User: The target is a GST C-terminal domain-containing protein from Pseudomonadota, and the design is an 89-residue minibinder.

Target: MVIPPINTIIVQTILLPPERQDETVLGQAQRLLAKSLAPVNEALEGKDYLIGDFSAADIMLGHSCFMSNRLGCVAEEMTNLKGYVQRITERPAFKTAIEMQ

Starting design: SAYENKFNNIIINLAEYVKKPKPTRDKLRRLAVKLLAVAKKMGASPRQIQLVQELIDLIDSMPDSDDPADRARFRDQVLALLEEIVTAN

Predicted structure:
Amino acid sequence: MVIPPINTIIVQTILLPPERQDETVLGQAQRLLAKSLAPVNEALEGKDYLIGDFSAADIMLGHSCFMSNRLGCVAEEMTNLKGYVQRITERPAFKTAIEMQ
Amino acid sequence: SAYENKFNNIIINLAEYVKKPKPTRDKLRRLAVKLLAVAKKMGASPRQIQLVQELIDLIDSMPDSDDPADRARFRDQVLALLEEIVTAN
């Protein structure tokens, strides 16, 4: 899944030097990402994976959730998402897909 | 797609590694070659492919110098090119 906020956050927090970072651009991207993540966190209530058992939905959205967490964009109170990212990253096939180094 | 996430993950790995005190040319090159392979598999634009090839060329030209200024300049060049790669259409 392509999420424009993720690319913006990578540029603003990792690639650009501090003097070229734009707090307004970063803040907007972070707010948009949080808005997209909130319903995913709610959908995970009482579930290990997005529809219960691991499915194609987790292939589509799980990598975006992983990247969001790597960028520090999964809020502490999004406990369902925190647990979800942990569970998917423990899967050998997922580790291979993202080439965990 | 899974390739887009892999692409972004390699971008971050490159950026974090080049910021380390003593990155090696060999490891930077292995990551950049992997980035190129993933870019092709995800159907990246010809411009993105060209920019990743330019990254490999930049890494091949990495200075042998231990001078902090030379190292900082190279790091900044890599990060600037990574920004261009991420923002290319």

How does the binder sit?

Model: All structures and binding changes here are computed predictions, not laboratory measurements. Binder helix 1 supplies most of the interface. Its Ile12 nestles among target Ile10, Ile14, Met67 and Arg70, while its Asn9, Asn13 and Glu16 make polar contacts with that arginine. On binder helix 4, Leu82, Glu83 and Val86 gather around target Leu15.

User: Is the binder variant Asn13→Asp a gain, a loss or neutral for binding?

Model: Neutral, as predicted. This helix 1 position trades a hydrogen bond to target Arg70 for a salt bridge, but binder Asn9 loses its hydrogen bond to the backbone of target Ile98, perhaps offsetting the benefit. The starting design stays.

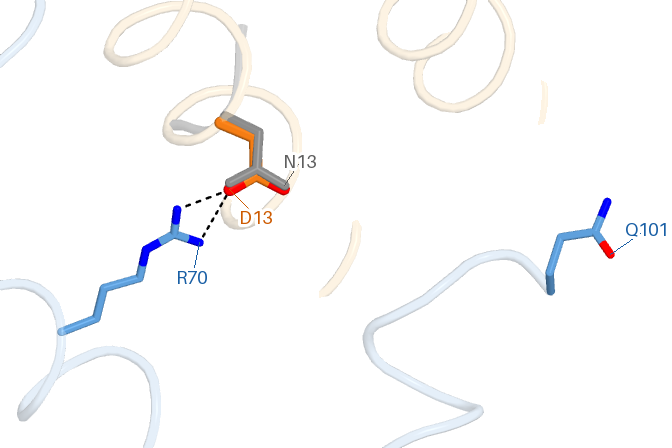
Asn13→Asp beside target Arg70 and Gln101, with the old side chain gray, the new one orange and target residues blue. Only one of the repeated predictions is pictured each time, with dashes for its possible hydrogen bonds; the text counts only contacts that most of the models share.

User: Should Asn5→His be considered a gain-of-binding variant?

Model: Yes, it gains predicted binding and becomes the running best. On helix 1, asparagine rests only against target His63. Histidine also reaches target Ile3 and Ser64, hydrogen bonding to the serine, so the larger ring plausibly fills this site better. Binder Asn9 adds a backbone hydrogen bond with target Arg70.

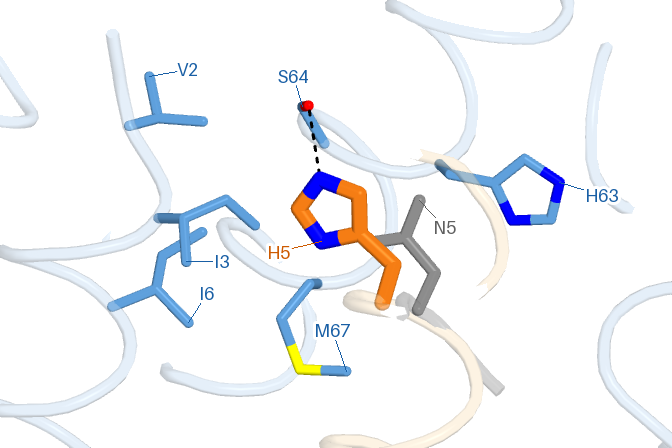
Asn5→His among target Ile3, His63, Ser64 and Met67.

User: Would Lys6→Ile make the binder better?

Model: Probably not; predicted binding looks far worse. In the running best, Lys6 on helix 1 lies against target Ala97 and forms a salt bridge with Glu99. Isoleucine cannot pair with that charge and finds no stable partner, which may be why the binder docks differently.

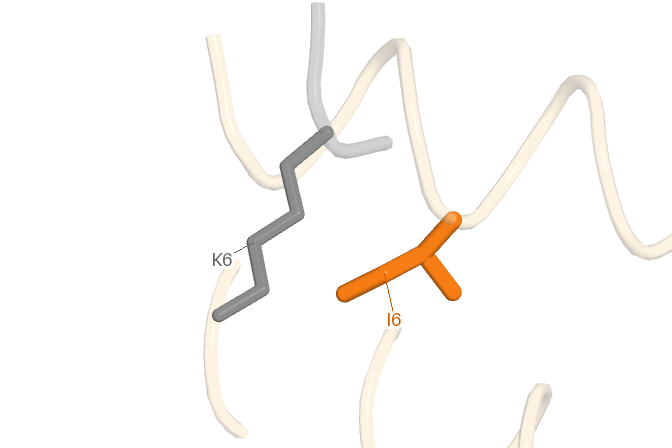
Lys6→Ile, with the old binder laid onto the new pose and no target residue near enough to draw.

User: Is Lys34→Arg an upgrade over the running best?

Model: No, it is predicted to be a sideways move and is not kept. Lysine on helix 2 forms a salt bridge with target Glu99, whereas arginine only grazes Glu99 and Gln101. That bridge seems dispensable.

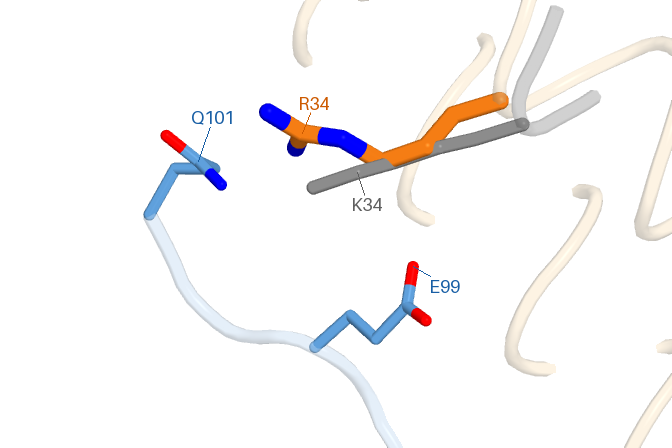
Lys34→Arg near target Glu99 and Gln101.

User: How would you label Glu54→Asp: gain, loss or neutral?

Model: Neutral in the prediction, so Glu54 stays. Neither acid holds a contact with the target from this spot on helix 3. Binder Lys34 gains packing against target Glu99, to no evident effect.

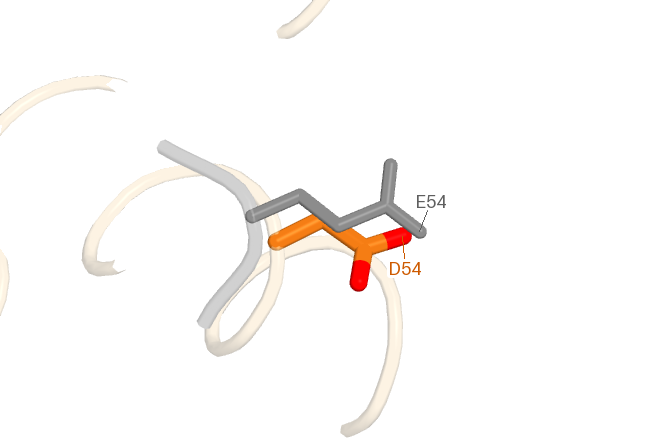
Glu54→Asp, with no target residue close enough to draw.

User: Does combining His5→Tyr, Lys6→Tyr and Leu82→Tyr give a gain of binding?

Model: No, it gives a large predicted loss. The original residues on helices 1 and 4 touch target Ser64, Glu99 and Leu15, respectively, but the variant cannot be placed reliably. The bulky rings may crowd the interface, though no single substitution can be blamed.

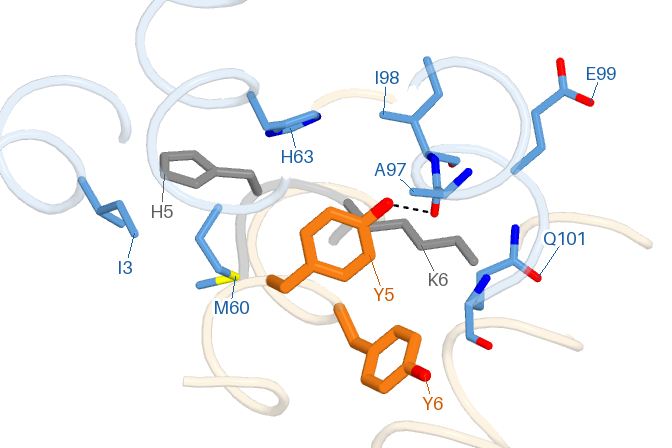
His5→Tyr and Lys6→Tyr with target Ile3, His63, Ala97 and Glu99.

User: Would Ala15→Gly improve the binder?

Model: Probably not; modelled binding looks unchanged, and alanine stays. Either residue on helix 1 just brushes target Ile14 and Leu15. Elsewhere, binder Leu79 picks up target Leu15, while binder Asn9 loses its backbone hydrogen bond with target Arg70.

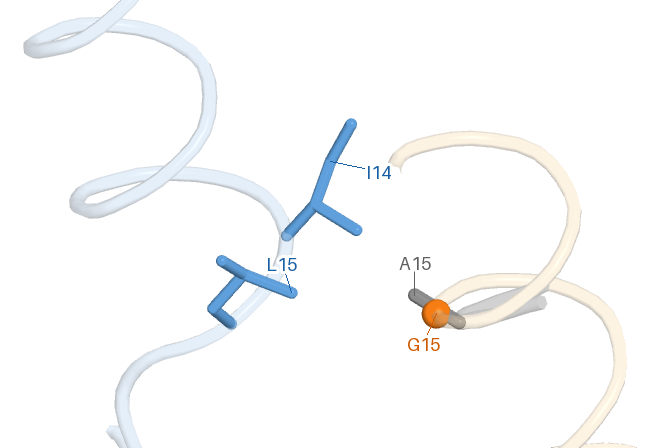
Ala15→Gly beside target Ile14 and Leu15.

User: Is Lys6→Ile with Asn13→Phe and Arg71→Lys an upgrade?

Model: No, it is a predicted downgrade. Helix 1 gives up both the salt bridge to target Glu99 and a hydrogen bond to target Arg70. Neither hydrophobic replacement finds a lasting contact, and the binder sits differently. Position 71, on helix 4, has no steady partner before or after.

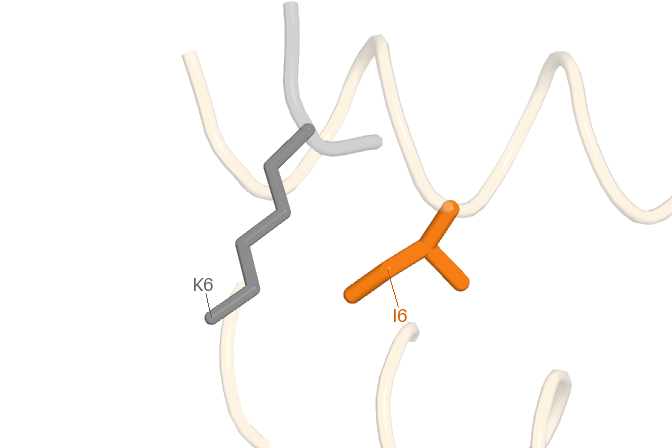
Lys6→Ile in this combination, with the old binder overlaid on the new pose and no target residue in drawing range.

User: Gain, loss or neutral for Ser1→Gly, His5→Leu and Ile12→Val together?

Model: Neutral by prediction, so none is carried forward. Binder position 1, in a loop, skims target Met60 either way. Leu5 still meets target Ile3, His63 and Ser64 without the hydrogen bond, suggesting that packing can suffice there. The smaller Val12 loses target Met67 but keeps its other neighbours.

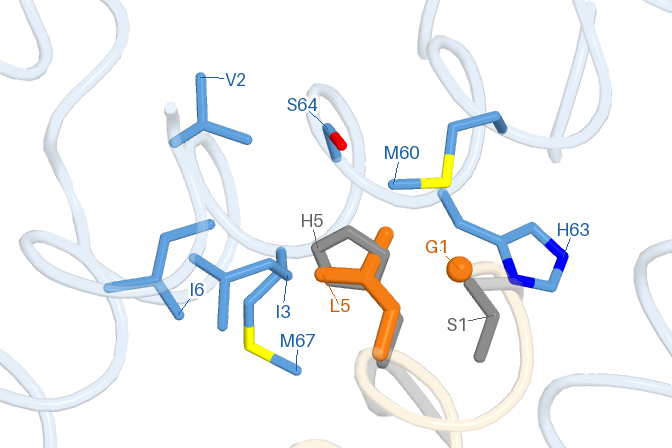
His5→Leu and Ser1→Gly with target Ile3, Met60, His63 and Ser64.

User: Should His5→Val count as a gain-of-binding variant?

Model: No, the computed effect is neutral, and histidine stays. Valine keeps target His63 and exchanges Ile3 and Ser64 for Met67. Hydrophobic contact apparently makes up for the lost hydrogen bond.

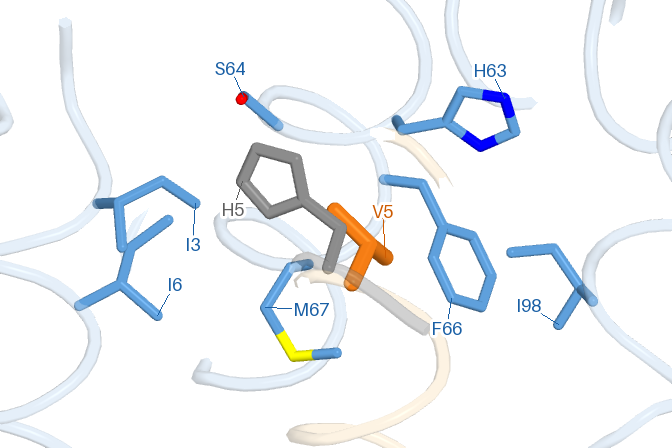
His5→Val among target Ile3, His63, Ser64 and Met67.

User: Would Glu4→Ser, Asn13→Gly and Leu82→Phe make a better binder?

Model: Probably not; the prediction is far worse. Ser4 loses a faint touch on target Ile3, and Gly13 has no side chain to bond with target Arg70. Phe82 still meets target Leu15, but binder Ile11 and Glu83 no longer do, and Asn9 loses its backbone bond with target Arg70. Both patches seem to loosen, though the substitutions' shares cannot be separated.

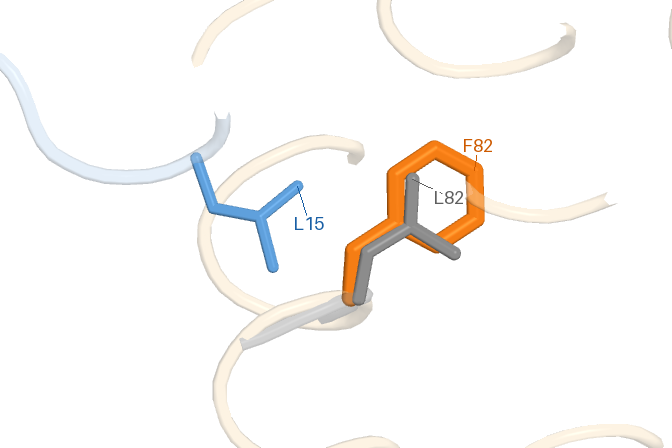
Leu82→Phe beside target Leu15.

User: Is Glu4→Arg with Asn9→Gln and Val86→Ala an upgrade over the running best?

Model: No, a downgrade is expected. Arg4 settles against target Ile3, but Gln9, lying on target Phe66 and Met67, lacks asparagine's hydrogen bonds to Arg70 and Ile98. Ala86 trades packing on target Asn7, Val11 and Leu15 for a backbone hydrogen bond with Asn7. Binder Asn8 also loses its bond to target Asn7, and binder Glu83 leaves target Leu15. A new bond from binder Lys6 to the target Ile98 backbone apparently cannot compensate.

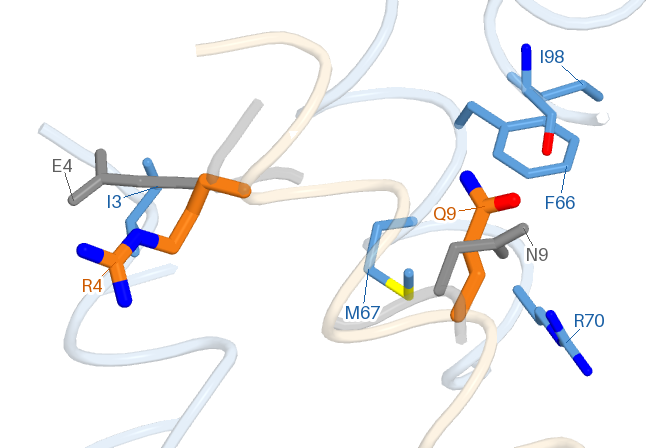
Asn9→Gln and Glu4→Arg with target Ile3, Phe66, Met67, Arg70 and Ile98.

User: Which label fits His5→Asn, Lys6→Gln and Lys19→Ala: gain, loss or neutral?

Model: A predicted loss. Asn5 retains only target His63, Gln6 keeps target Ala97 but loses Glu99, and Ala19 cannot make lysine's hydrogen bond to the target Ile14 backbone. Undoing the earlier gain at position 5 probably contributes.

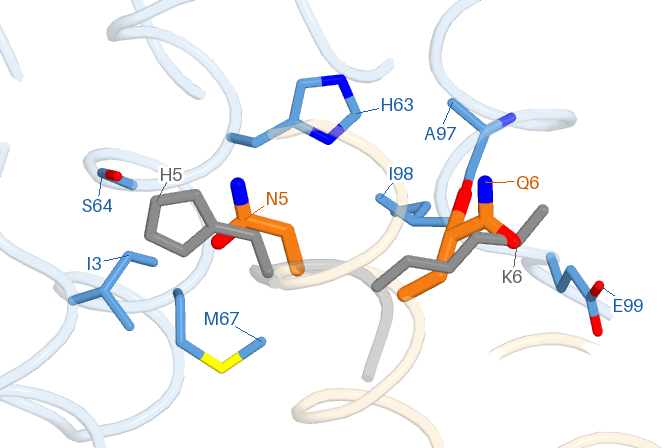
His5→Asn and Lys6→Gln with target His63, Ser64, Ala97 and Glu99.

User: Do Glu4→Asp, Asn9→Lys and Leu82→Gln make a gain-of-binding variant?

Model: No, predicted binding falls sharply. Asp4 rests on target Ile3, but Lys9 keeps only the bond to the target Ile98 backbone, losing Met67 and Arg70. Gln82 still touches target Leu15, while binder Glu83 slips off it. A positive charge near the arginine and a polar group against the leucine could both be costly.

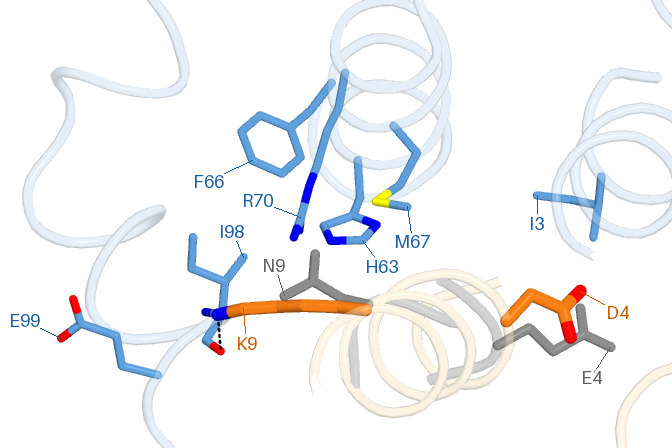
Asn9→Lys and Glu4→Asp with target Ile3, Met67, Arg70 and Ile98.

User: Would Ala2→Glu, Lys6→Ile and Asn13→Asp make the binder better?

Model: Probably, yes; predicted binding improves, making this the running best. Along helix 1, Glu2 adds target Ile59 to alanine's contact with His63. Ile6 leaves target Ala97 and Glu99 for His63, and Asp13 forms a salt bridge with target Arg70. Binder Lys34 also gains target Met100. Lys6→Ile alone is far worse, and Asn13→Asp is neutral on the starting design, so the substitutions may depend on one another. Ala2→Glu is not tested alone and cannot take sole credit.

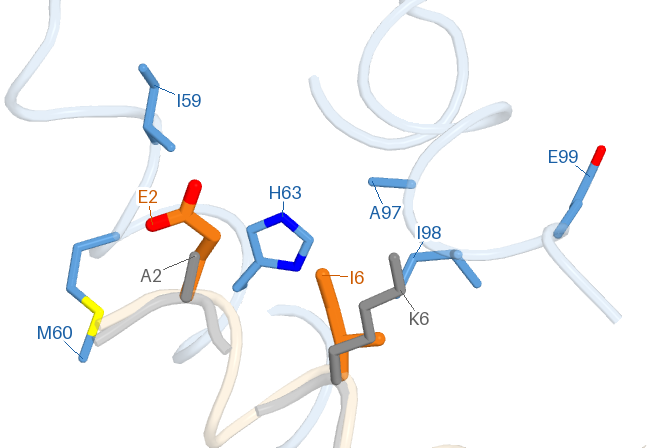
Lys6→Ile and Ala2→Glu with target Ile59, His63, Ala97 and Glu99.

User: Is Ala15→Met an upgrade over that running best?

Model: No, it is a steep predicted downgrade. Alanine lightly touches target Ile14 and Leu15, and with methionine the binder has no dependable placement. Since glycine is tolerated, lack of room is a plausible cause, but there are no reliable contacts to confirm it.

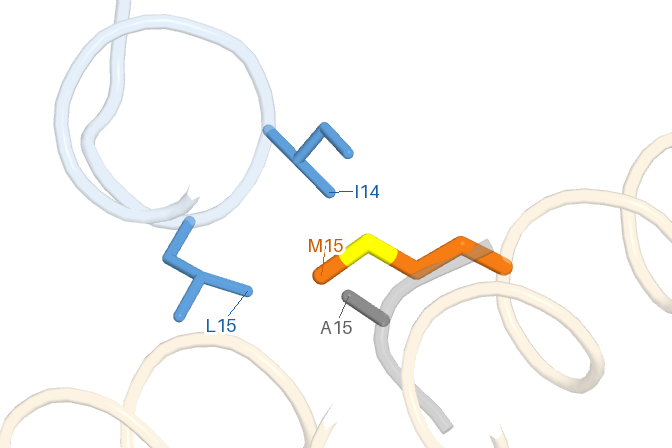
Ala15→Met beside target Ile14 and Leu15.

User: Which design is best overall?

Model: The one carrying Ala2→Glu, Asn5→His, Lys6→Ile and Asn13→Asp. It is predicted to bind far better than the start, with a confidently modelled interface.

Final design: SEYEHIFNNIIIDLAEYVKKPKPTRDKLRRLAVKLLAVAKKMGASPRQIQLVQELIDLIDSMPDSDDPADRARFRDQVLALLEEIVTAN

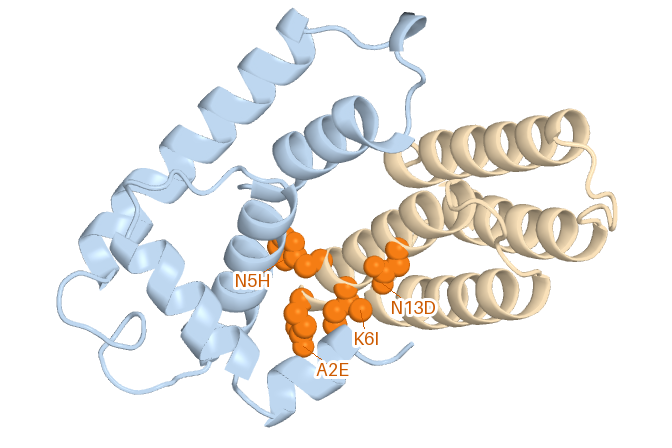
The final complex, with the target pale blue, the binder pale orange and side chains that differ from the start as orange spheres.

User: What does this target want from a binder?

Model: The predictions favor hydrophobic cover for target Ile10, Val11, Ile14 and Leu15, supplied by binder Ile11, Ile12, Leu82 and Val86. Binder Asn8, Lys19 and Glu83 add polar links around that patch. Target Arg70 suits hydrogen-bonding and acidic partners, here Asn9, Asp13 and Glu16. Near target His63, binder position 5 favors histidine or an aliphatic side chain over asparagine, and Ile6 is favored only alongside Glu2 and Asp13.

The predictions argue against bulk at binder position 15 and against swapping Lys6 for isoleucine on its own. Longer side chains at 9, phenylalanine or glycine at 13, aromatic or polar residues at 82 and alanine at 86 also look risky, though that evidence comes only from combined substitutions.